A binder at this site faces a problem of mixed chemistry: acidic and basic side chains lie among small hydrophobic patches and exposed loop backbone, and any polar group it covers needs a partner to make up for lost water. The target is a RidA family protein from an unclassified Streptomyces, and the binder is an antibody Fv, numbered sequentially along each chain. Every structure and binding effect here is computed, and none is measured.

Target sequence: MSGVRRISTGAPWEEAFGYSRAVELPNGLVLVAGCTSVINGEIAAGDPYEQTVNSFNVAFAALEQLGLGRDDVVRTRMYITHARDVDDVGRAHKELFDSVRPAASMIIVSGFVDPSLVVEVEVEAYREASES

Starting binder: VH: EVQLVESGGGLIQPGGSLRLSCAASGLTYDNYHDSWVRQAPGKGLEWVSVIRILGSTDYADSVKGRFTISRDNSKNTLYLQMNSLRAEDTAVYYCARKKFSIFSWGQGTLVTVSS VL: DIQMTQSPSSLSASVGDRVTITCQASQDIDRYLNWYQQKPGKAPKLLIYDATTLHTGVPSRFSGSGSGTDFTFTISSLQPEDIATYYCQQSVSGRITFGQGTRLEIK

Computed backbone of the complex, before any changes:
């Protein structure tokens, strides 16, 4: 696709399942694949607050490869396995994004690939065009 | 591993103030959940306060409004400002640092509140 | 807050005995349960985290089981150096709480 920029981290799942870590469209929309609490290829299964922080940091690292950051985020989705964790996950989200205020969703799901993971996040960002 | 050393304990009269410090060694750039936990003589462990990875704080009801937790990352030091001290605040105060599921503990500093 | 109810409050046993301590949470805490040993005048020492995982350097006679609300700590063969008070602790959120402790003595 002409004008589409794709980010790969070299992770084995990207090759095995045929996906990119992030995709930037010509119109400036950036989509980041789902992120979980994985640090240096290993699961860092902390509490729900910690997993939320770690998961968003993975997403931010992908945005940095495109020259973008947290301030460019316009949409977040938080998938959680337990309703009891809403407040801790929401607290982490507010602390990360209170100055940005993206459109956000929190959704309860039945689980993730590894049972120690209790949070997964998706991020959409937007590259603003320069005004002239 | 992280080494934690508390200081600032002592004898104080009711209504007084103290500031506890907890110096951490083995510094990394990462922030942690940092907590104060106290233990009155002959009693169990009682959580006092937390400062979370991104800086939000929380307090036990028994200390809310009187105690303030803070952290100086440039000095890798955790603080507990204790105001309006009461006899029931007498305890050994521990700092504890959480990395994932594991807490590291200091050796404690004794605070005695007595007339 | 999540209350942790620990049982028994005290226990006497002989060297070589199997010792069992239980801990119940007032609500589901999944696996976020730690066990500590505390000797007089010392800070708590982490033995088991995430309900079942032995901390580095902890002897294999210590074990933990359970999830959700009901947890068990076991010493398979009590040794003289195991005299201490034992605590369970939940860490599902930043407002951590402890069981009231179990004082373990040798008969």
């Amino acid at each position: 696709m002409s004008g589409v920029r794709r980010i790969s981290t070299g992770a084995p799942w990207e090759e095995a399942f045929g996906y990119s870590r992030a995709v930037e469209l010509p119109n400036g929309l950036v989509l980041v694949a789902g992120c979980t609490s994985v640090i240096n290829g290993e699961i860092a299964a902390g509490d729900p607050y910690e997993q939320t922080v770690n998961s968003f940091n993975v997403a931010f690292a992908a945005l940095e490869q495109l020259g973008l950051g947290r301030d460019d985020v316009v949409r977040t989705r938080m998938y959680i396995t337990h309703a009891r964790d809403v407040d801790d996950v929401g607290r982490a989200h507010k602390e990360l994004f209170d100055s940005v205020r993206p459109a956000a969703s929190m959704i309860i799901v039945s689980g993730f690939v590894d049972p120690s993971l209790v949070v997964e996040v998706e991020v959409e960002a937007y590259r603003e065009a320069s005004e002239s | 591993e992280v080494q934690l050393v508390e200081s600032g304990g002592g004898l104080i009269q009711p209504g007084g103030s103290l500031r506890l410090s907890c110096a951490a060694s083995g510094l990394t750039y990462d922030n942690y959940h940092d907590s104060w936990v106290r233990q009155a003589p002959g009693k169990g462990l009682e959580w006092v306060s937390v400062i979370r990875i991104l800086g939000s704080t929380d307090y036990a009801d028994s200390v809310k409004g009187r105690f303030t937790i803070s952290r100086d990352n440039s000095k890798n030091t955790l603080y507990l400002q204790m105001n309006s001290l009461r006899a029931e605040d007498t305890a050994v105060y521990y700092c504890a640092r959480k990395k994932f599921s594991i807490f590291s503990w200091g050796q404690g500093t004794l605070v005695t509140v007595s007339s | 807050d999540i209350q942790m109810t620990q049982s028994p409050s005290s226990l006497s046993a002989s060297v070589g005995d199997r010792v069992t301590i239980t801990c119940q949470a007032s609500q589901d805490i999944d696996r976020y349960l730690n066990w500590y040993q505390q000797k007089p005048g010392k800070a708590p020492k982490l033995l088991i985290y995430d309900a079942t995982t032995l901390h580095t350097g902890v002897p294999s006679r210590f074990s933990g089981s359970g999830s959700g609300t009901d947890f068990t700590f076991t010493i398979s063969s009590l040794q003289p150096e195991d005299i201490a008070t034992y605590y369970c602790q939940q860490s599902v959120s930043g407002r951590i709480t402890f069981g009231q402790g179990t004082r373990l003595e040798i008969k």

Each round alters the template, the best design so far, and is compared with it.

## Round 1: light S93N

Light Ser93, in CDR-L3, only grazes target Asp88. For this binder, S93N is predicted to hinder binding severely. No reliable pose emerges, which so marginal a contact does not explain. The template keeps serine.

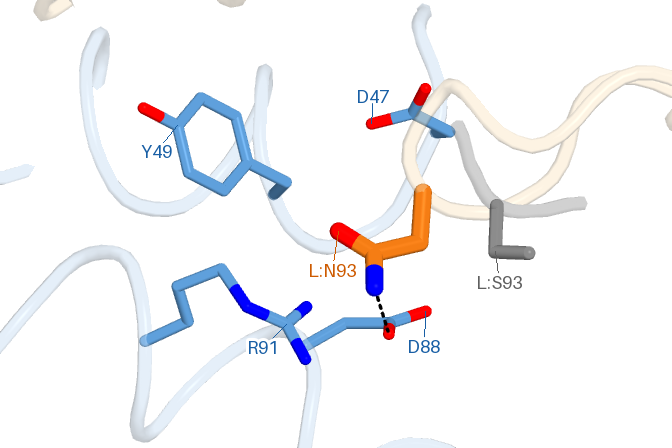
Light S93N near target Asp47, Tyr49, Asp88 and Arg91, with the old side chain gray, the new one orange and the target blue. Each close-up shows one of several predicted models, with close polar atoms joined by dashes; a bond that most other predictions lack is treated as absent in the text.

## Round 2: heavy K98N

Heavy Lys98, in CDR-H3, forms salt bridges with target Asp47 and Glu50. Predicted affinity for the K98N variant goes down sharply. The variant cannot be placed with confidence, probably because short, neutral asparagine lacks the reach and charge to pair with these acids. Lysine stays.

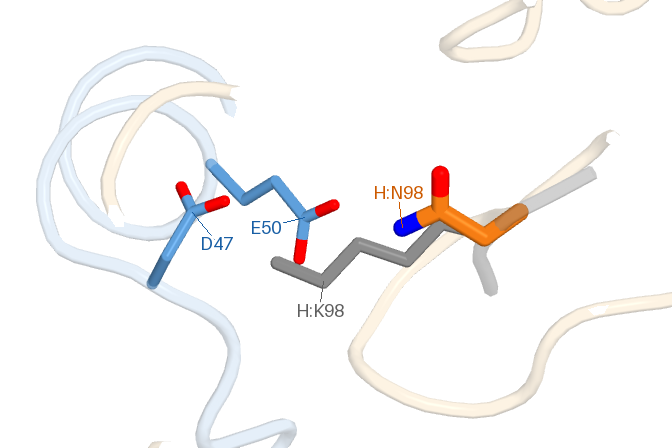
Heavy K98N with target Asp47 and Glu50.

## Round 3: heavy L54I

Heavy Leu54, in CDR-H2, rests against target Val53, Glu95 and Leu96, with a backbone hydrogen bond to Tyr49. Once L54I is in the sequence, affinity is expected to be much lower, and the pose is uncertain. Isoleucine is just as hydrophobic but branches nearer the backbone, so shape may matter here. Leucine stays.

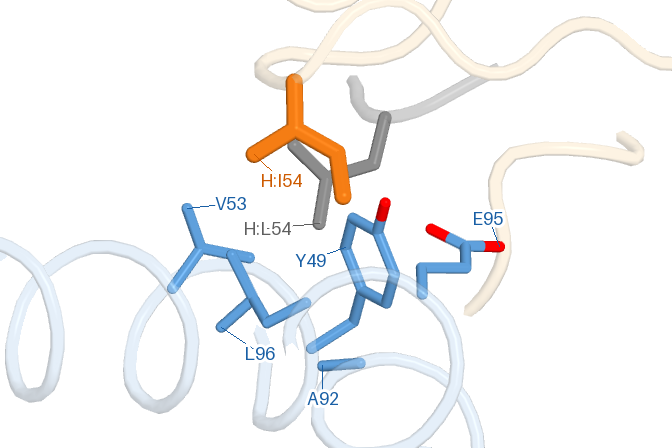
Heavy L54I with target Tyr49, Val53, Ala92, Glu95 and Leu96.

## Round 4: heavy R52K

Heavy Arg52, in CDR-H2, lies against target Tyr49 and Arg91, close to the latter's like charge. For this binder, R52K is predicted to hinder binding greatly, leaving no dependable pose. Lysine may keep the repulsion while giving up arginine's flat packing surface. The template is unchanged.

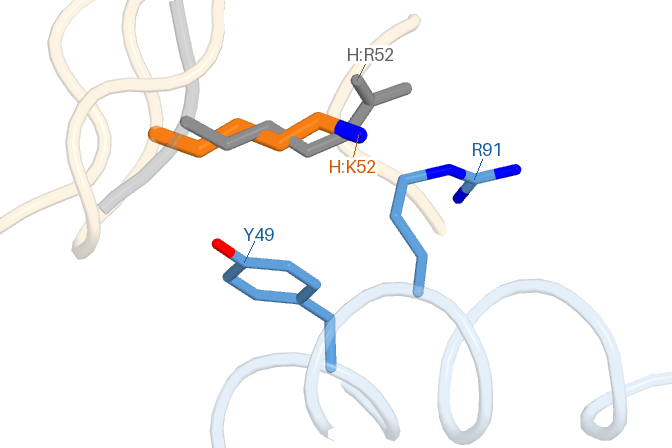
Heavy R52K with target Tyr49 and Arg91.

## Round 5: heavy F100Q

Heavy Phe100, in CDR-H3, contacts target Ile39 and Ala44. Predicted affinity for the F100Q variant goes up. Glutamine leaves Ile39, sits against Ala44 and Gly46, and gains a backbone hydrogen bond to Glu50. A flexible polar side chain plausibly suits this exposed target loop better than a ring. F100Q enters the template.

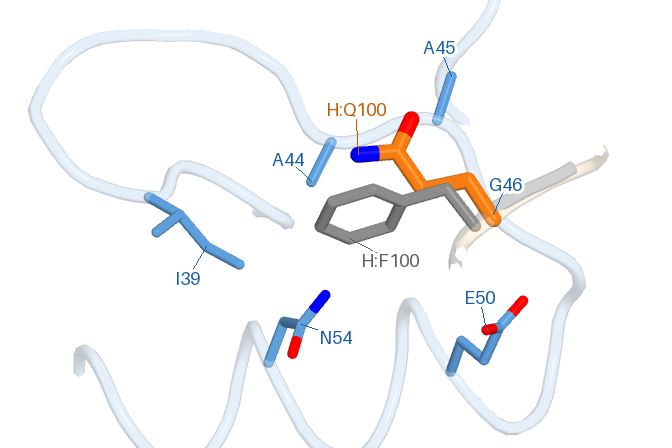
Heavy F100Q with target Ile39, Ala44, Ala45, Gly46, Glu50 and Asn54.

## Round 6: light D30S and Y32N

In CDR-L1, light Asp30 brushes target His82, Arg84 and Val118. Light Tyr32 covers target Gly46, Asp47 and Pro48 and hydrogen-bonds to the Gly46 backbone. Once both replacements are in the sequence, modelled affinity is far lower, with no trustworthy pose. Losing the ring is a plausible cause, though this pair alone cannot establish it. Neither is kept.

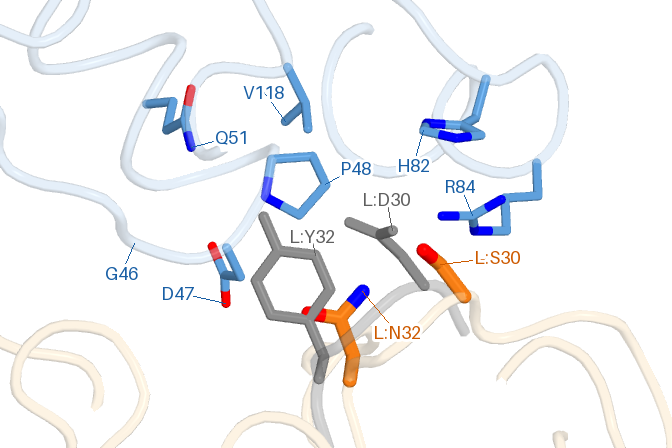
Light Y32N and D30S with target Gly46, Asp47, Pro48, Gln51, His82, Arg84 and Val118.

## Round 7: heavy R52Y and light Y32F

Heavy Arg52 still meets target Tyr49 and Arg91, and light Tyr32 still covers and hydrogen-bonds to the target's Gly46 loop. For this binder, R52Y with Y32F is predicted to help binding.

Heavy Tyr52 preserves the packing without the like charge, while light Phe32 keeps its packing but loses the hydrogen bond. Heavy Gly55 and Ser56 gain backbone hydrogen bonds to target Glu95, and Ser56 also bonds to Arg91. Relieved repulsion may let CDR-H2 settle, but this round cannot divide the credit. Both replacements join the template.

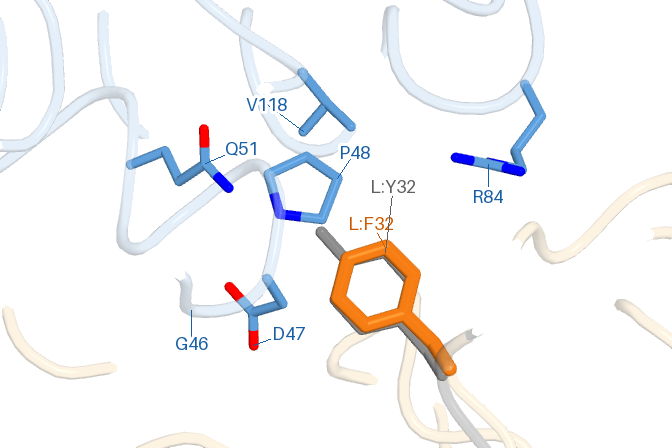
Light Y32F with target Gly46, Asp47, Pro48, Gln51, Arg84 and Val118.

## Round 8: light D30S

Light Asp30 now leans on target His82. Predicted affinity for the D30S variant goes up. Serine hydrogen-bonds to target Arg84, although light Arg31 loses its hold on Ser116 and light Phe32 slips off Gly46. A small neutral group may fit better near light Asp28, which already pairs with Arg84. D30S is carried forward, and suspicion for round 6 shifts toward Y32N.

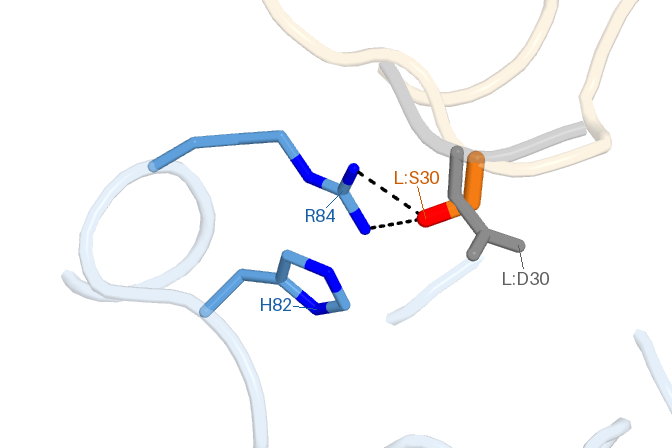
Light D30S with target His82 and Arg84.

## Round 9: light S91D

Light Ser91, in CDR-L3, sits at the fringe of target Asp47. Once S91D is in the sequence, affinity is expected to be much lower. No convincing pose is found, and repulsion between the neighboring carboxylates is a likely reason. Serine stays.

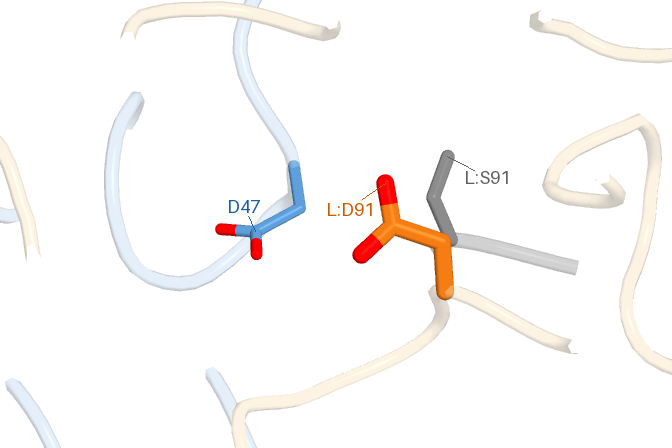
Light S91D with target Asp47.

## Round 10: light S93N

Light Ser93 still only skims target Asp88. For this binder, S93N is predicted to be roughly binding-neutral. Asparagine makes the same faint contact, and heavy Gln100 picks up target Gly46. The contrast with round 1 suggests that a replacement's effect depends on the surrounding design. The template keeps serine.

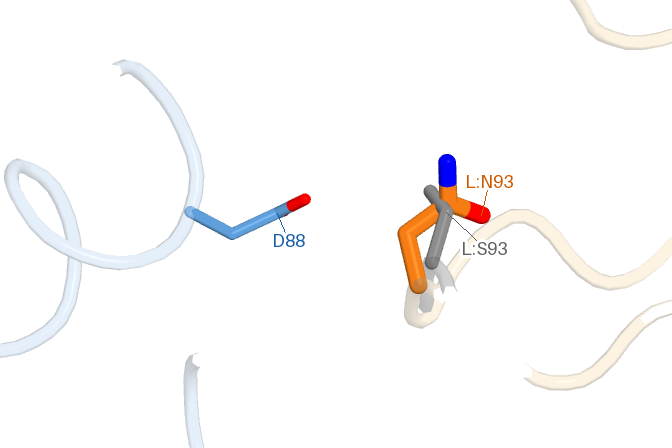
Light S93N with target Asp88.

## Round 11: heavy H33Y and light S91T

Heavy His33, in CDR-H1, hydrogen-bonds to target Asp47 and rests on Tyr49 and Glu50, while light Ser91 hardly reaches Asp47. Predicted affinity for the double variant stays about the same.

Tyrosine preserves histidine's contacts and adds packing on Asp47, and threonine remains peripheral. Elsewhere, gains include a backbone hydrogen bond from heavy Ile53 to target Tyr49, but heavy Ser56 loses its backbone bond to Glu95. These shifts may cancel. Neither replacement is adopted.

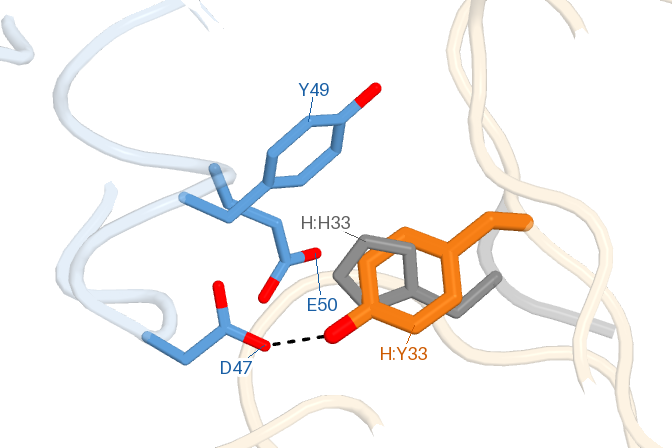
Heavy H33Y with target Asp47, Tyr49 and Glu50.

## Round 12: light F32Y

Light Phe32 lies against target Asp47, Pro48 and Val118. Once F32Y is in the sequence, computed affinity is essentially unchanged. Tyrosine regains Gly46, including the hydrogen bond, but leaves Val118. The ring therefore seems to matter more than the hydroxyl, which points to heavy R52Y as the likelier source of the round 7 gain. Phenylalanine stays.

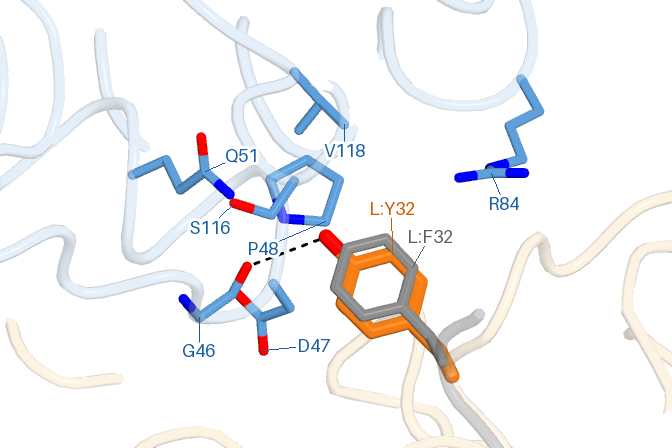
Light F32Y with target Gly46, Asp47, Pro48, Gln51, Arg84, Ser116 and Val118.

## Round 13: heavy L54Y and light R31D

Heavy Leu54 occupies the patch of target Val53, Glu95 and Leu96, and light Arg31 now hydrogen-bonds to the backbone of target Ala45. For this binder, L54Y with R31D is predicted to hinder binding severely. The pose is unresolved. Tyrosine could crowd the patch, or aspartate could fail to replace arginine's hydrogen bond, and the two cannot be separated. Both are dropped.

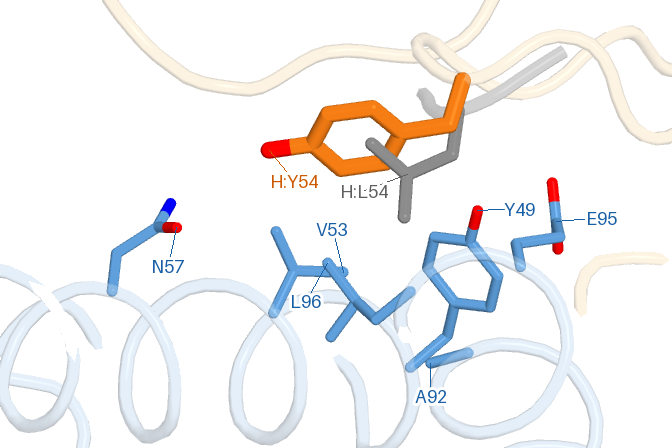
Heavy L54Y, laid onto the earlier design's pose, with target Tyr49, Val53, Asn57, Ala92, Glu95 and Leu96.

## Round 14: light V92Y

Light Val92, in CDR-L3, nestles against target Pro48 and Arg84. Predicted affinity for the V92Y variant goes down steeply. No credible pose results, perhaps because the space is too tight for a ring. Valine stays.

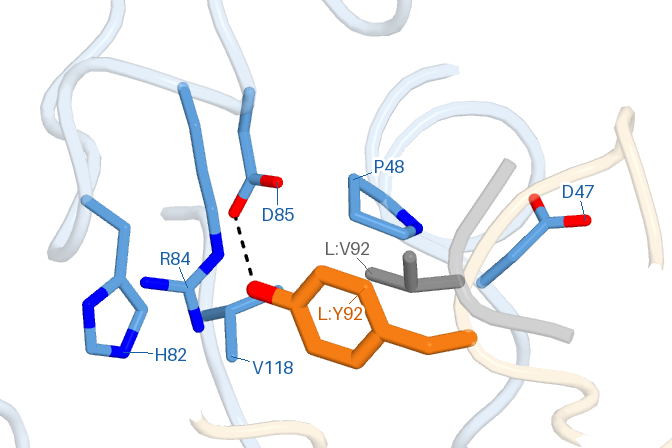
Light V92Y with target Asp47, Pro48, His82, Arg84, Asp85 and Val118.

## Round 15: heavy L54N

Heavy Leu54 retains its backbone bond to target Tyr49 and its packing on Val53, Glu95 and Leu96. Once L54N is in the sequence, affinity is expected to be far lower. Asparagine keeps the bond and the Glu95 contact but loses Val53 and Leu96. Together with round 3, this suggests that the patch needs both leucine's hydrophobicity and its shape. The template stands.

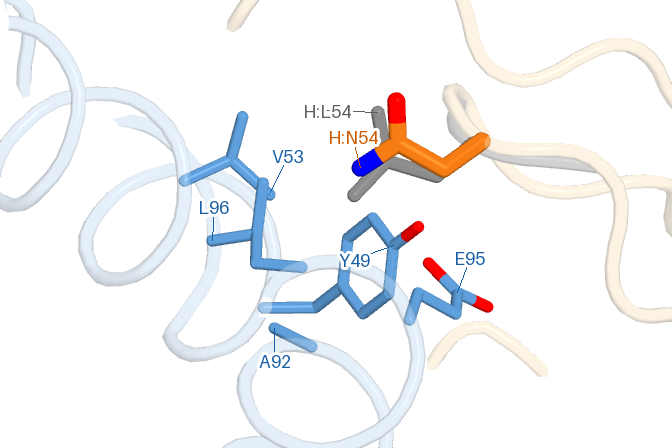
Heavy L54N with target Tyr49, Val53, Ala92, Glu95 and Leu96.

## What the target wants

The best design is the round 8 template, carrying heavy R52Y and F100Q with light D30S and Y32F. It has a confidently modelled interface and is predicted to bind far better than the starting binder.

Final binder: VH: EVQLVESGGGLIQPGGSLRLSCAASGLTYDNYHDSWVRQAPGKGLEWVSVIYILGSTDYADSVKGRFTISRDNSKNTLYLQMNSLRAEDTAVYYCARKKQSIFSWGQGTLVTVSS VL: DIQMTQSPSSLSASVGDRVTITCQASQDISRFLNWYQQKPGKAPKLLIYDATTLHTGVPSRFSGSGSGTDFTFTISSLQPEDIATYYCQQSVSGRITFGQGTRLEIK

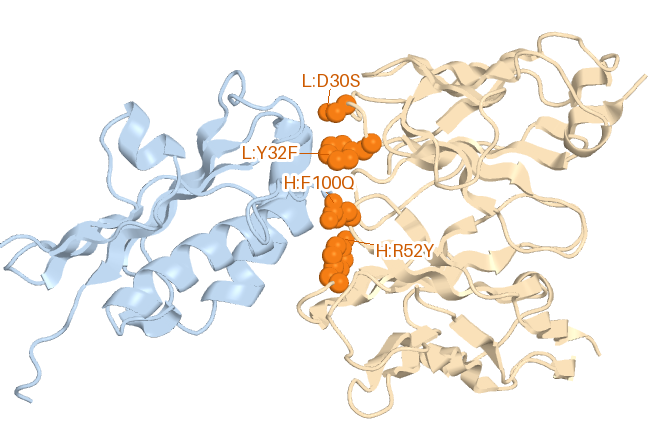
The final complex, with the target pale blue, the binder pale orange and side chains that differ from the start as orange spheres.

On the heavy chain, the predictions favor a long positive side chain at 98 for target Asp47 and Glu50, and leucine at 54 for Val53 and Leu96. They favor an uncharged ring at 52 beside target Tyr49 and Arg91, leaving heavy Asp58 to form a salt bridge with that arginine. Glutamine suits heavy 100, and a hydrogen-bonding ring appears to suit heavy 33.

On the light chain, they favor an aromatic ring at 32 and compact valine at 92, both against target Pro48, with serine at 30 joining light Asp28 at target Arg84. They argue against an acid at light 91, a bulky ring at light 92, lysine at heavy 52, loss of the charge at heavy 98, and a reshaped or polar side chain at heavy 54.